# A nanobody against a streptococcal ABC transporter protein

An aspartate projects from a helix of the target, with a glutamate one turn before it and an arginine next to it. This charged patch belongs to the ATP-binding protein of a Streptococcus ABC transporter, and the binder is a nanobody. All structures and changes in binding described here are computed by a model that predicts each variant's complex and rates its interface; none is measured.

Target sequence: MRETFFQGNIGLISQHPFLFNDTIRYNLTFGQPFQDHELLEVLDRVGLIDEFQDILNVEIHNNGENISGGQRVRLELARFLLREKDILLADEVTSALDEKNSRLVRDLIFSLPITVLEIAHHIDEEERYDQILELRKG

Starting nanobody: QVQLQESGGGLVQPGGSLRLSCAASGSFSSQATVGWYRQPPGKQREWVATILSKTGGPYADSVKGRFAISRDNAKNTVYLQMNDLKPEDTAVYYCNAYSGIIKSWGQGTQVTVSS

Backbone model:
């Protein structure tokens, strides 16, 4: 019980999210009982809602081959936001994105009033970070 | 912090109309997602409508076609236009908005639909 609560406070997003070959609805909920308006709200917050028609019924194919890398990251961010966690671990989430999507994702993450730990090989806009730790290579 | 104030409730006859307002103060994005909820007497709070950043609604099935949600960015206010009101619409109406992941709620405004 307490182990589940502790793990439930931390969310992870990565540059290569795992996506089911299923609807966007399922990829947000994993079958958990969220109301559709809650799903639409988080998709709006990450800027995805206008990029698809009938977004909750859109099918994801071949582990997300039919969506862009920027859409994948924002979908994973929506999945995290839906669960209202306190800590975000972001693992190289913008490294493969074009400039527009990288800026959008970065601005979204920096706007979060929670603890964010980002893992990156390269950091743009160092002034926006509260702390930067350089890890020794082996 | 964001503070929300609902207003516009009152007593109205069946078939009548009311317009509720949700005014925000403090740091509040003009594109924030705002939701309306209601709590009927003796029942749990239920979702009514949400205004998304660029479009109106979705709406709960029980109010679809009768209620319309809109935003006035100049006044930092979201409205819920309620038409063709029915006795089952009687409730305390609340709005909420996100500031990041934190939901802020208003104090509520009473709507009573009675002859």
């Amino acid at each position: 019980m307490r182990e589940t609560f502790f793990q439930g406070n931390i969310g992870l997003i990565s540059q290569h999210p795992f996506l089911f070959n299923d609807t966007i609805r399922y990829n947000l909920t994993f079958g958990q009982p969220f109301q559709d308006h809650e799903l639409l709200e988080v998709l709006d917050r990450v800027g995805l809602i206008d990029e698809f028609q009938d977004i909750l019924n859109v099918e994801i194919h071949n582990n997300g081959e039919n969506i862009s890398g920027g859409q994948r990251v924002r979908l994973e961010l929506a999945r995290f936001l839906l669960r209202e966690k306190d800590i975000l671990l972001a693992d190289e989430v913008t490294s493969a994105l074009d400039e527009k999507n990288s800026r959008l994702v970065r601005d979204l993450i920096f706007s979060l009033p929670i603890t964010v730990l980002e893992i990156a090989h390269h950091i743009d806009e160092e002034e926006r970070y509260d702390q930067i730790l350089e890890l020794r290579k082996g | 912090q964001v503070q929300l104030q609902e207003s516009g409730g009152g007593l109205v006859q069946p078939g009548g109309s009311l317009r509720l307002s949700c005014a925000a103060s403090g740091s509040f994005s003009s594109q924030a997602t705002v939701g309306w909820y209601r709590q009927p007497p003796g029942k749990q709070r239920e979702w009514v409508a949400t205004i998304l950043s660029k479009t109106g609604g979705p709406y709960a099935d029980s109010v679809k076609g009768r209620f319309a949600i809109s935003r006035d960015n100049a006044k930092n206010t979201v409205y819920l236009q309620m038409n063709d009101l029915k006795p089952e619409d009687t409730a305390v109406y609340y709005c909420n908005a996100y500031s990041g992941i934190i939901k802020s709620w208003g104090q509520g405004t009473q709507v009573t639909v009675s002859s």

Numbering is sequential along each chain, without an antibody scheme. The aspartate is the target's Asp44, flanked by Glu41 and Arg45. At the start, the binder's CDR1 and CDR2 loops meet the acidic pair, while CDR3 lies against Arg45 and the target's Ile114. Each round mutates the best design so far and is compared with it.

## Round 1: L52G+K54H+P58F

With L52G+K54H+P58F, all in CDR2, predicted affinity decreases. In the starting binder, Leu52 packs against the target's Glu41 and Asp44, Lys54 forms a salt bridge with Asp50, and Pro58 rests on His37 and Leu40. The variant has no reliable pose, and the three effects cannot be separated. The starting design stays.

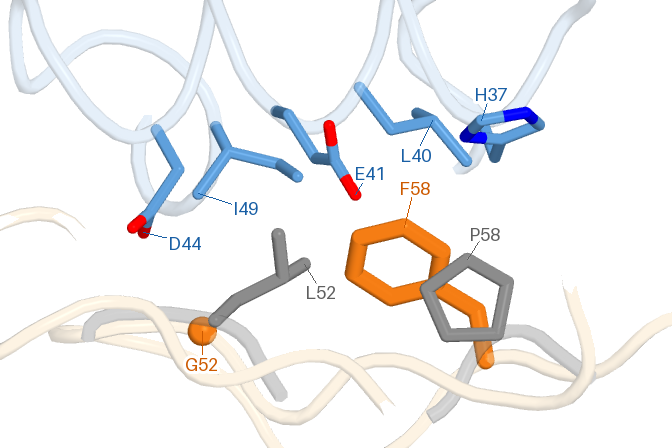
P58F and L52G near the target's His37, Leu40, Glu41, Asp44 and Ile49, with old side chains gray, new ones orange and target residues blue. These views use one predicted model apiece and draw its polar contacts as dashes; the text follows the consensus of the predictions, so the two can differ.

## Round 2: I101F

I101F, in CDR3, increases predicted affinity. The isoleucine touches only the target's Ile114, whereas phenylalanine settles among Arg45, Leu81, Leu108, Ser111, Leu112 and Pro113. A broad aromatic ring plausibly suits this largely nonpolar pocket by burying more surface. The mutation is kept.

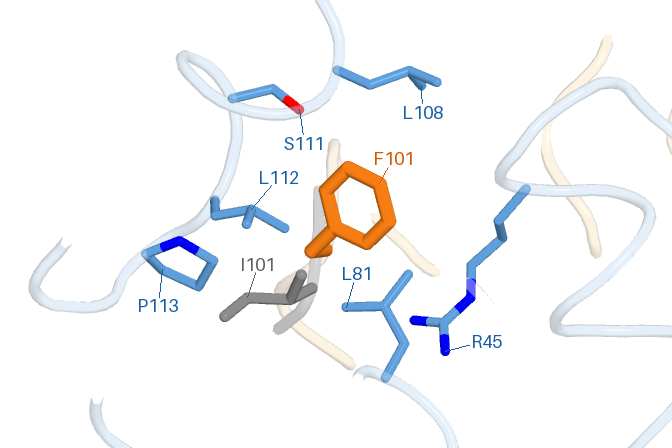
I101F among the target's Arg45, Leu81, Leu108 and Ser111 to Pro113, with the old binder laid onto the new pose.

## Round 3: T33Q+P58G+F101P

Predicted affinity increases with T33Q+P58G+F101P. In CDR1, Gln33 keeps threonine's hydrogen bond to the target's Asp44, packs on Glu41 and bonds to its backbone. Elsewhere the binder gives up contacts: Gly58 leaves His37 and Leu40, Pro101 retains only Ser111, and Lys54 loses its salt bridge. This round alone cannot assign the credit, and all three mutations are carried forward.

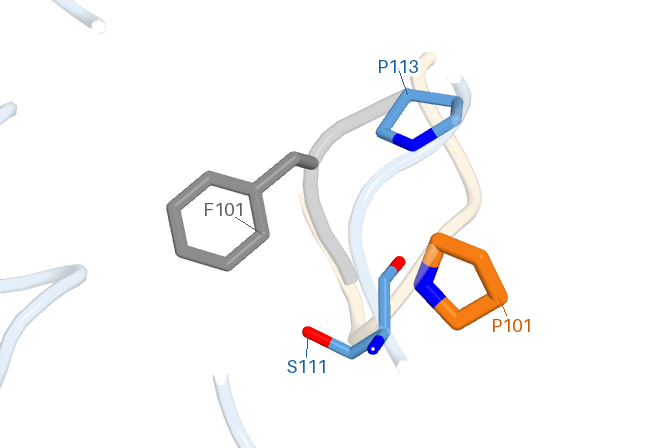
F101P beside the target's Ser111 and Pro113, with the old binder laid onto the new pose.

## Round 4: S53H+Y98H+K103R

For S53H+Y98H+K103R, predicted affinity decreases sharply. Beforehand, Ser53 in CDR2 hydrogen-bonds to the target's Asp44 through both backbone and side chain. In CDR3, Tyr98 packs on and bonds to Arg45, while Lys103 has no stable partner. The variant cannot be placed with confidence and is dropped; crowding at Asp44 is one possible cause.

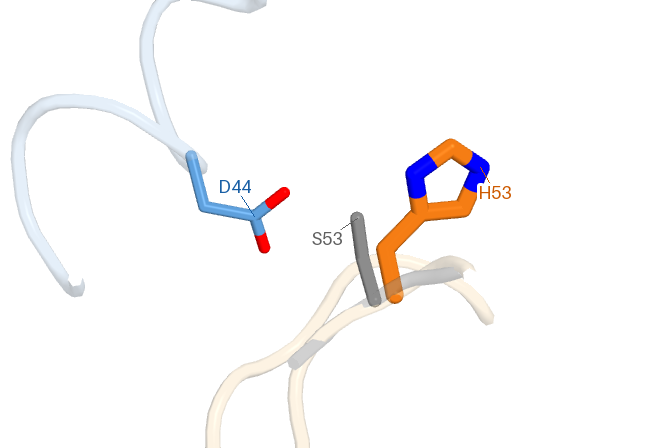
S53H beside the target's Asp44.

## Round 5: L52M+T55N+P101S

L52M+T55N+P101S decreases predicted affinity. The binder's Met52 adds the target's Leu40 to leucine's contacts, Ser101 adds Leu112, and Lys54 regains its salt bridge. Asn55, in CDR2, loses only a glancing contact with Asp50. These changes do not explain the decline, and the variant is set aside.

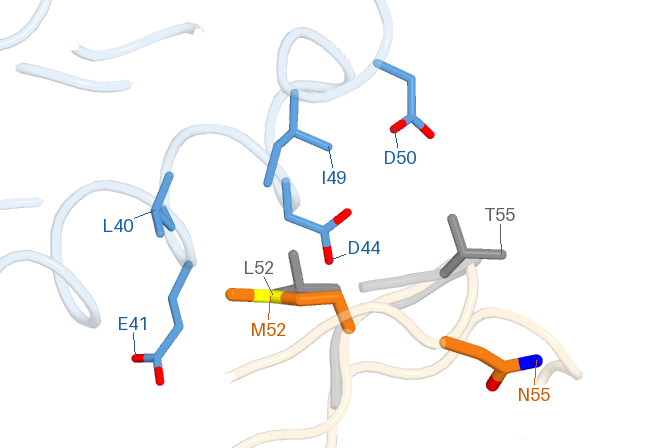
L52M and T55N near the target's Leu40, Glu41, Asp44, Ile49 and Asp50.

## Round 6: Q33Y+L52K+P101N

A large decrease in predicted affinity follows Q33Y+L52K+P101N. The mutations replace the binder's glutamine and leucine at the target's Glu41 and Asp44, and its proline at Ser111. Lysine might seem suited to an acidic patch, but no dependable pose emerges to show what any new residue does. None is kept.

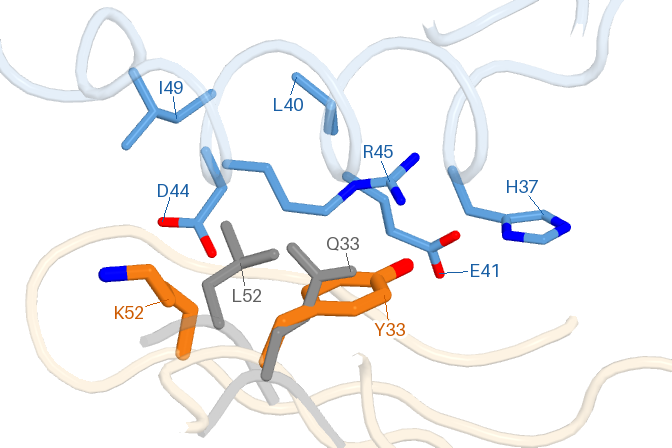
Q33Y and L52K near the target's His37, Leu40, Glu41, Asp44, Arg45 and Ile49, with the variant laid onto the earlier design's pose.

## Round 7: Q33N

Q33N decreases predicted affinity steeply, and the pose becomes uncertain. Asparagine carries the same amide as glutamine on a chain one carbon shorter. It probably cannot span the target's Glu41 backbone and Asp44 side chain in the same way. Gln33 stays.

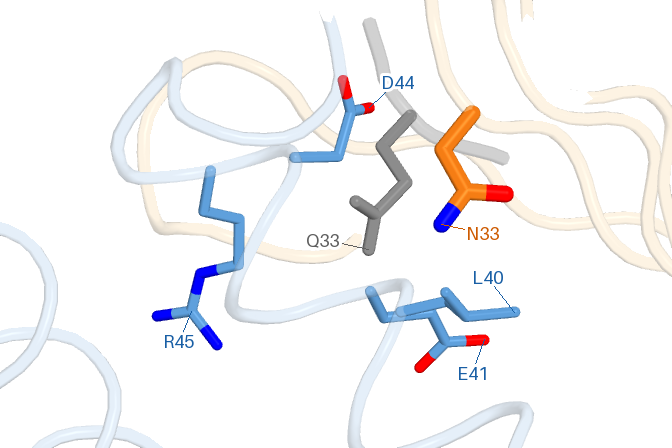
Q33N near the target's Leu40, Glu41, Asp44 and Arg45.

## Round 8: S53T

Predicted affinity decreases with S53T. Threonine preserves serine's hydrogen bonds to the target's Asp44 and adds packing against it, while the binder's Pro101 picks up Pro113. No lost contact accounts for the result, though the extra methyl group may strain a close fit. Serine is retained.

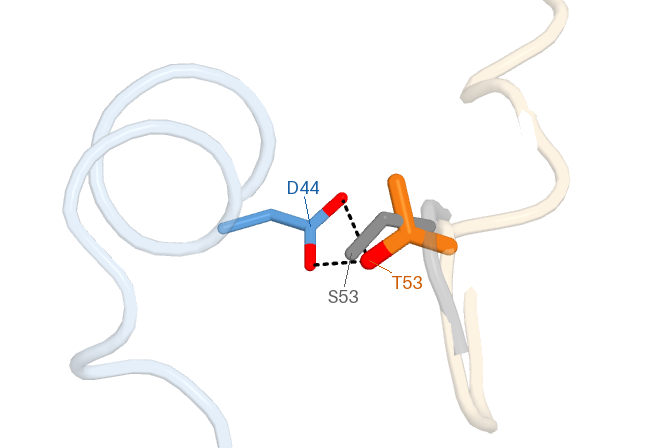
S53T beside the target's Asp44.

## Round 9: Q33H+Y98W+G100H

Q33H+Y98W+G100H brings a large decrease in predicted affinity. The binder shifts: His33 leaves the target's Glu41 and Asp44 for Ile49 and Asp50, and Trp98 bonds to Asp44 instead of Arg45. In CDR3, His100 meets Asp44 and Arg45, where glycine had no steady contact. The binder's Thr50 and Leu52 also let go of Glu41, and the new contacts apparently fail to compensate. The variant is discarded.

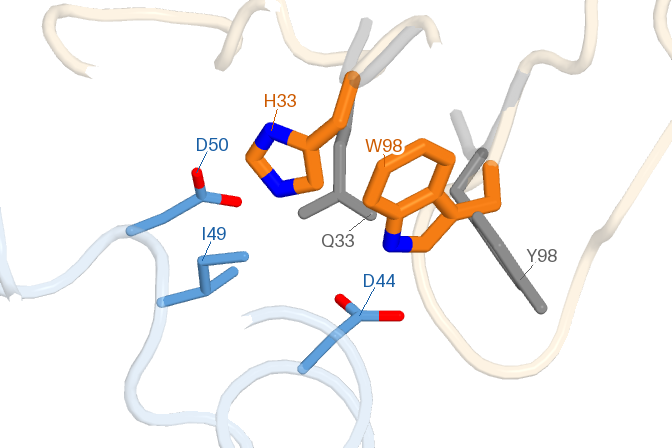
Q33H and Y98W with the target's Asp44, Ile49 and Asp50, the old binder laid onto the new pose.

## Round 10: Y98F

With Y98F, predicted affinity decreases. The ring still packs on the target's Arg45 but, lacking a hydroxyl, no longer hydrogen-bonds to it. The binder's Leu52 and Pro101 gain contacts with Leu40 and Pro113. The missing bond is the visible loss, though not necessarily the cause. Tyrosine stays.

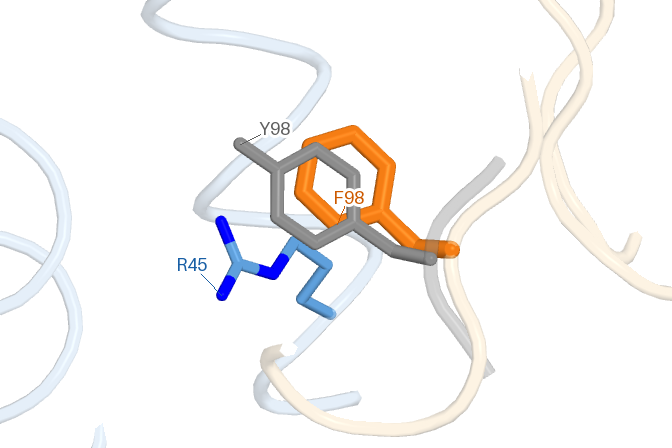
Y98F beside the target's Arg45.

## Round 11: S53Y

Predicted affinity decreases sharply with S53Y, and no convincing pose remains. Tyrosine has a hydroxyl, but holds it at the far end of a large ring. The binder's backbone lies close to the target's Asp44 here, probably leaving too little room. Ser53 is retained.

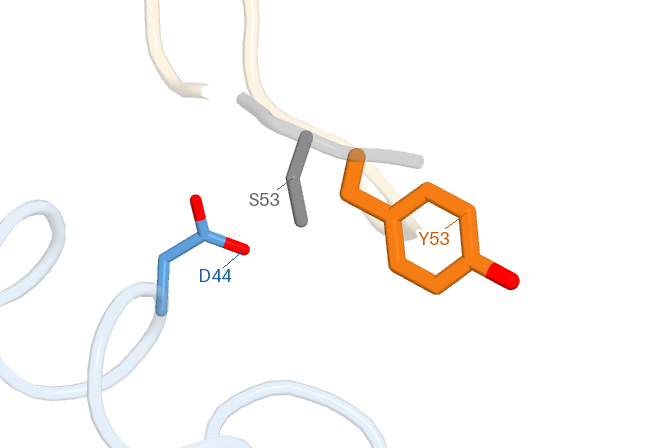
S53Y beside the target's Asp44, with the variant laid onto the earlier design's pose.

## Round 12: P101S

P101S leaves predicted affinity essentially unchanged, so proline stays. Where proline only packs on the target's Ser111, serine also hydrogen-bonds to its side chain and backbone and touches Leu112. Such bonds may merely replace bonds to water. The result suggests that the decline in round 5 involves the other mutations.

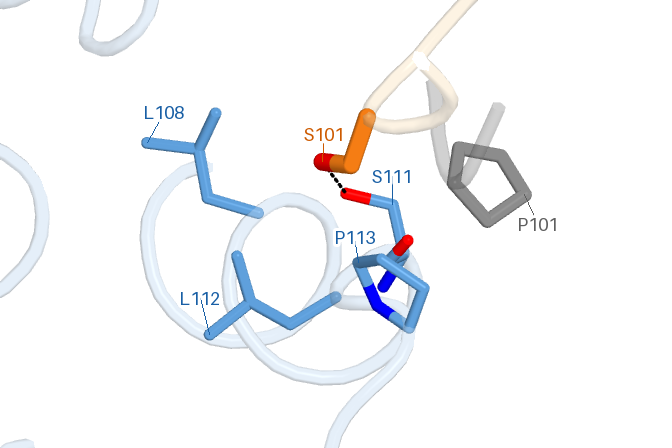
P101S near the target's Leu108, Ser111, Leu112 and Pro113.

## Round 13: Y98P

Predicted affinity holds about level with Y98P. The pose shifts, proline only grazes the target's Arg45, and the binder's Pro101 leaves Ser111. Tyrosine's hydrogen bond is therefore not indispensable, and the contacts do not explain why proline fares better than phenylalanine. With nothing gained, Tyr98 remains.

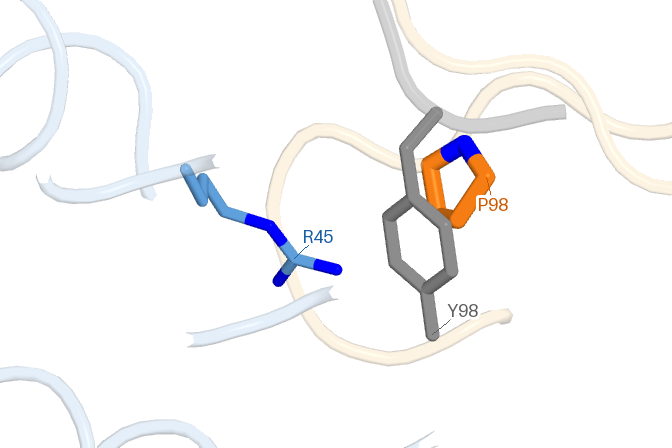
Y98P beside the target's Arg45.

## Round 14: L52F

L52F decreases predicted affinity. Phenylalanine keeps leucine's packing on the target's Glu41 and Asp44 and extends to Leu40 and Ile49. The wider contact brings no benefit, perhaps because a rigid ring fits this helix surface less comfortably. Leucine is kept.

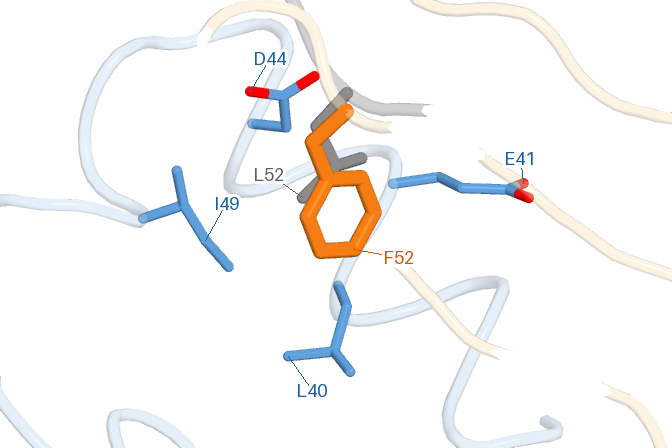
L52F against the target's Leu40, Glu41, Asp44 and Ile49.

## Round 15: Q33T

Returning to the starting residue with Q33T decreases predicted affinity. Threonine packs on the target's Glu41 and bonds to Asp44, but misses the Glu41 backbone. The binder's Leu52 trades Glu41 for Leu40, and its Tyr37 and Pro101 pick up His37 and Pro113. This reversal isolates glutamine's contribution, which likely comes from its reach. Gln33 stays.

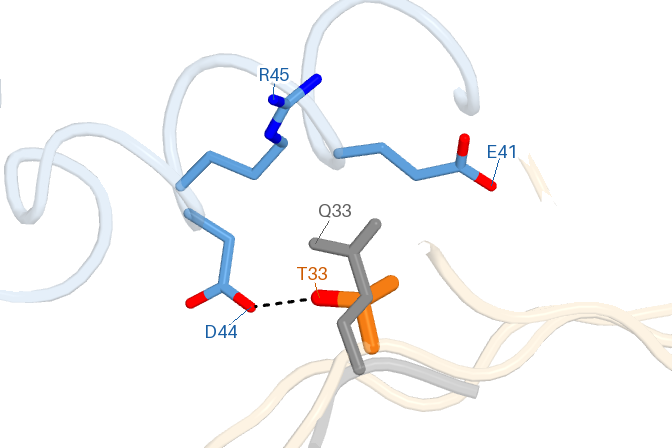
Q33T near the target's Glu41, Asp44 and Arg45.

## Round 16: P101F

Predicted affinity increases with P101F. In place of proline's contact with the target's Ser111 alone, the ring again fills the pocket formed with Arg45, Leu81, Leu108, Leu112 and Pro113. The gain in round 3 thus seems to have come despite the proline. This variant becomes the best design so far.

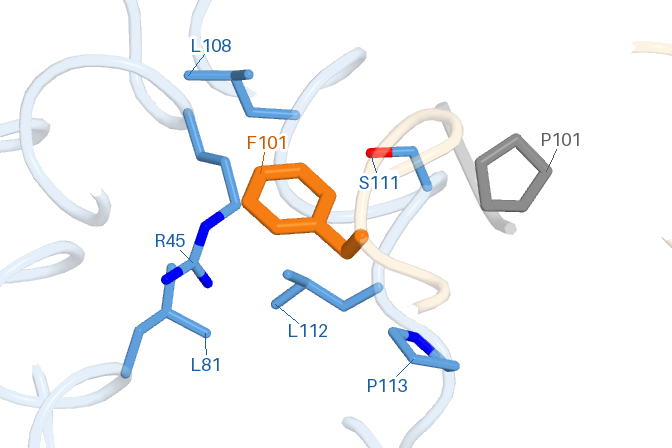
P101F among the target's Arg45, Leu81, Leu108 and Ser111 to Pro113, with the old binder laid onto the new pose.

## Round 17: Q33S

With Q33S, predicted affinity decreases. In the best design so far, Gln33 bonds to the target's Arg45 as well as to Asp44 and the Glu41 backbone. Serine only brushes Glu41 and Asp44, again suggesting that polarity without length is insufficient. Glutamine remains.

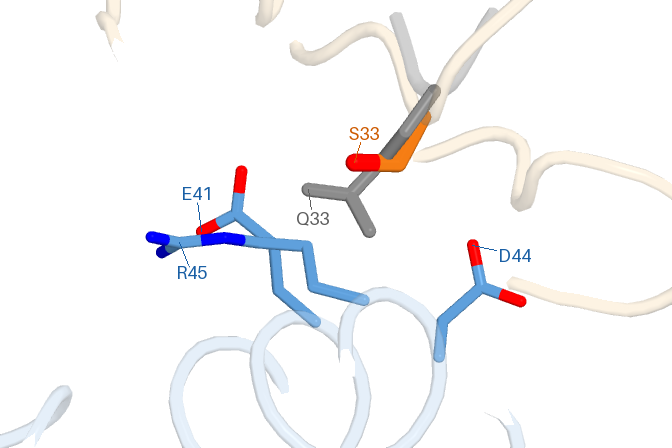
Q33S near the target's Glu41, Asp44 and Arg45.

## Round 18: S53N

S53N decreases predicted affinity. The binder's backbone still bonds to the target's Asp44, but the side chain now packs against it without a hydrogen bond. Like the other replacements tried here, asparagine is larger than serine and probably fits less well. It is not adopted.

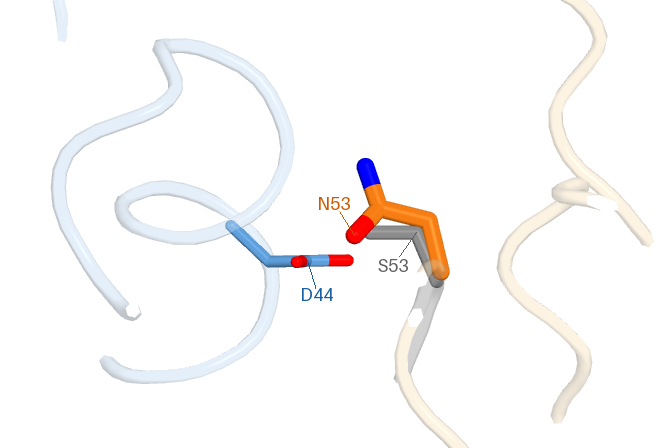
S53N beside the target's Asp44.

## The final design: T33Q+P58G+I101F

The best design overall comes from round 16, and its predicted affinity is far above that of the start, with a confidently modelled interface.

Final nanobody: QVQLQESGGGLVQPGGSLRLSCAASGSFSSQAQVGWYRQPPGKQREWVATILSKTGGGYADSVKGRFAISRDNAKNTVYLQMNDLKPEDTAVYYCNAYSGFIKSWGQGTQVTVSS

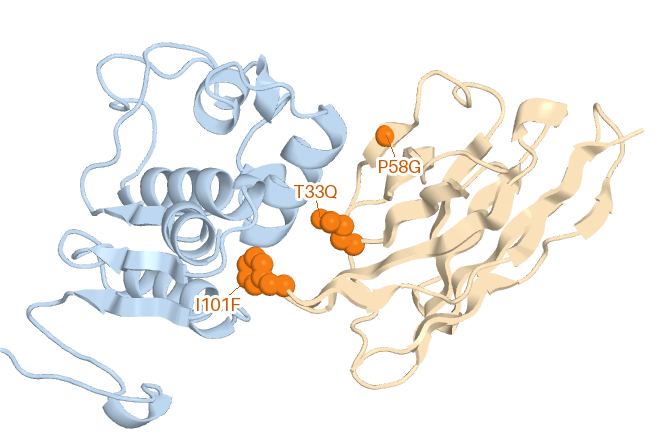
The final complex, with the target pale blue, the binder pale orange and side chains that differ from the start as orange spheres.

## What this target wants from a binder

The predictions favor a precise polar fit on the charged helix together with an aromatic anchor beside it. Binder position 33 does best with glutamine, long enough to link the target's Glu41, Asp44 and Arg45. Position 53 favors a small serine that bonds to Asp44, and position 101 a phenylalanine in the pocket lined by Leu81, Leu108, Leu112 and Pro113.

Around these, the binder's Leu52 packs on the target's Glu41, Asp44 and Ile49, Thr50 bonds to Glu41, framework Trp47 rests on His37, and Ile102 meets Pro113. Tyr98 covers Arg45, although its role is less clear. Gly58 is never tested alone, and the starting salt bridge from Lys54 appears dispensable.

The predictions argue against shorter side chains at binder position 33, larger ones at 53, and phenylalanine at 52 or 98. Added contacts alone are a poor guide on this surface, since several variants gain them while predicted affinity decreases.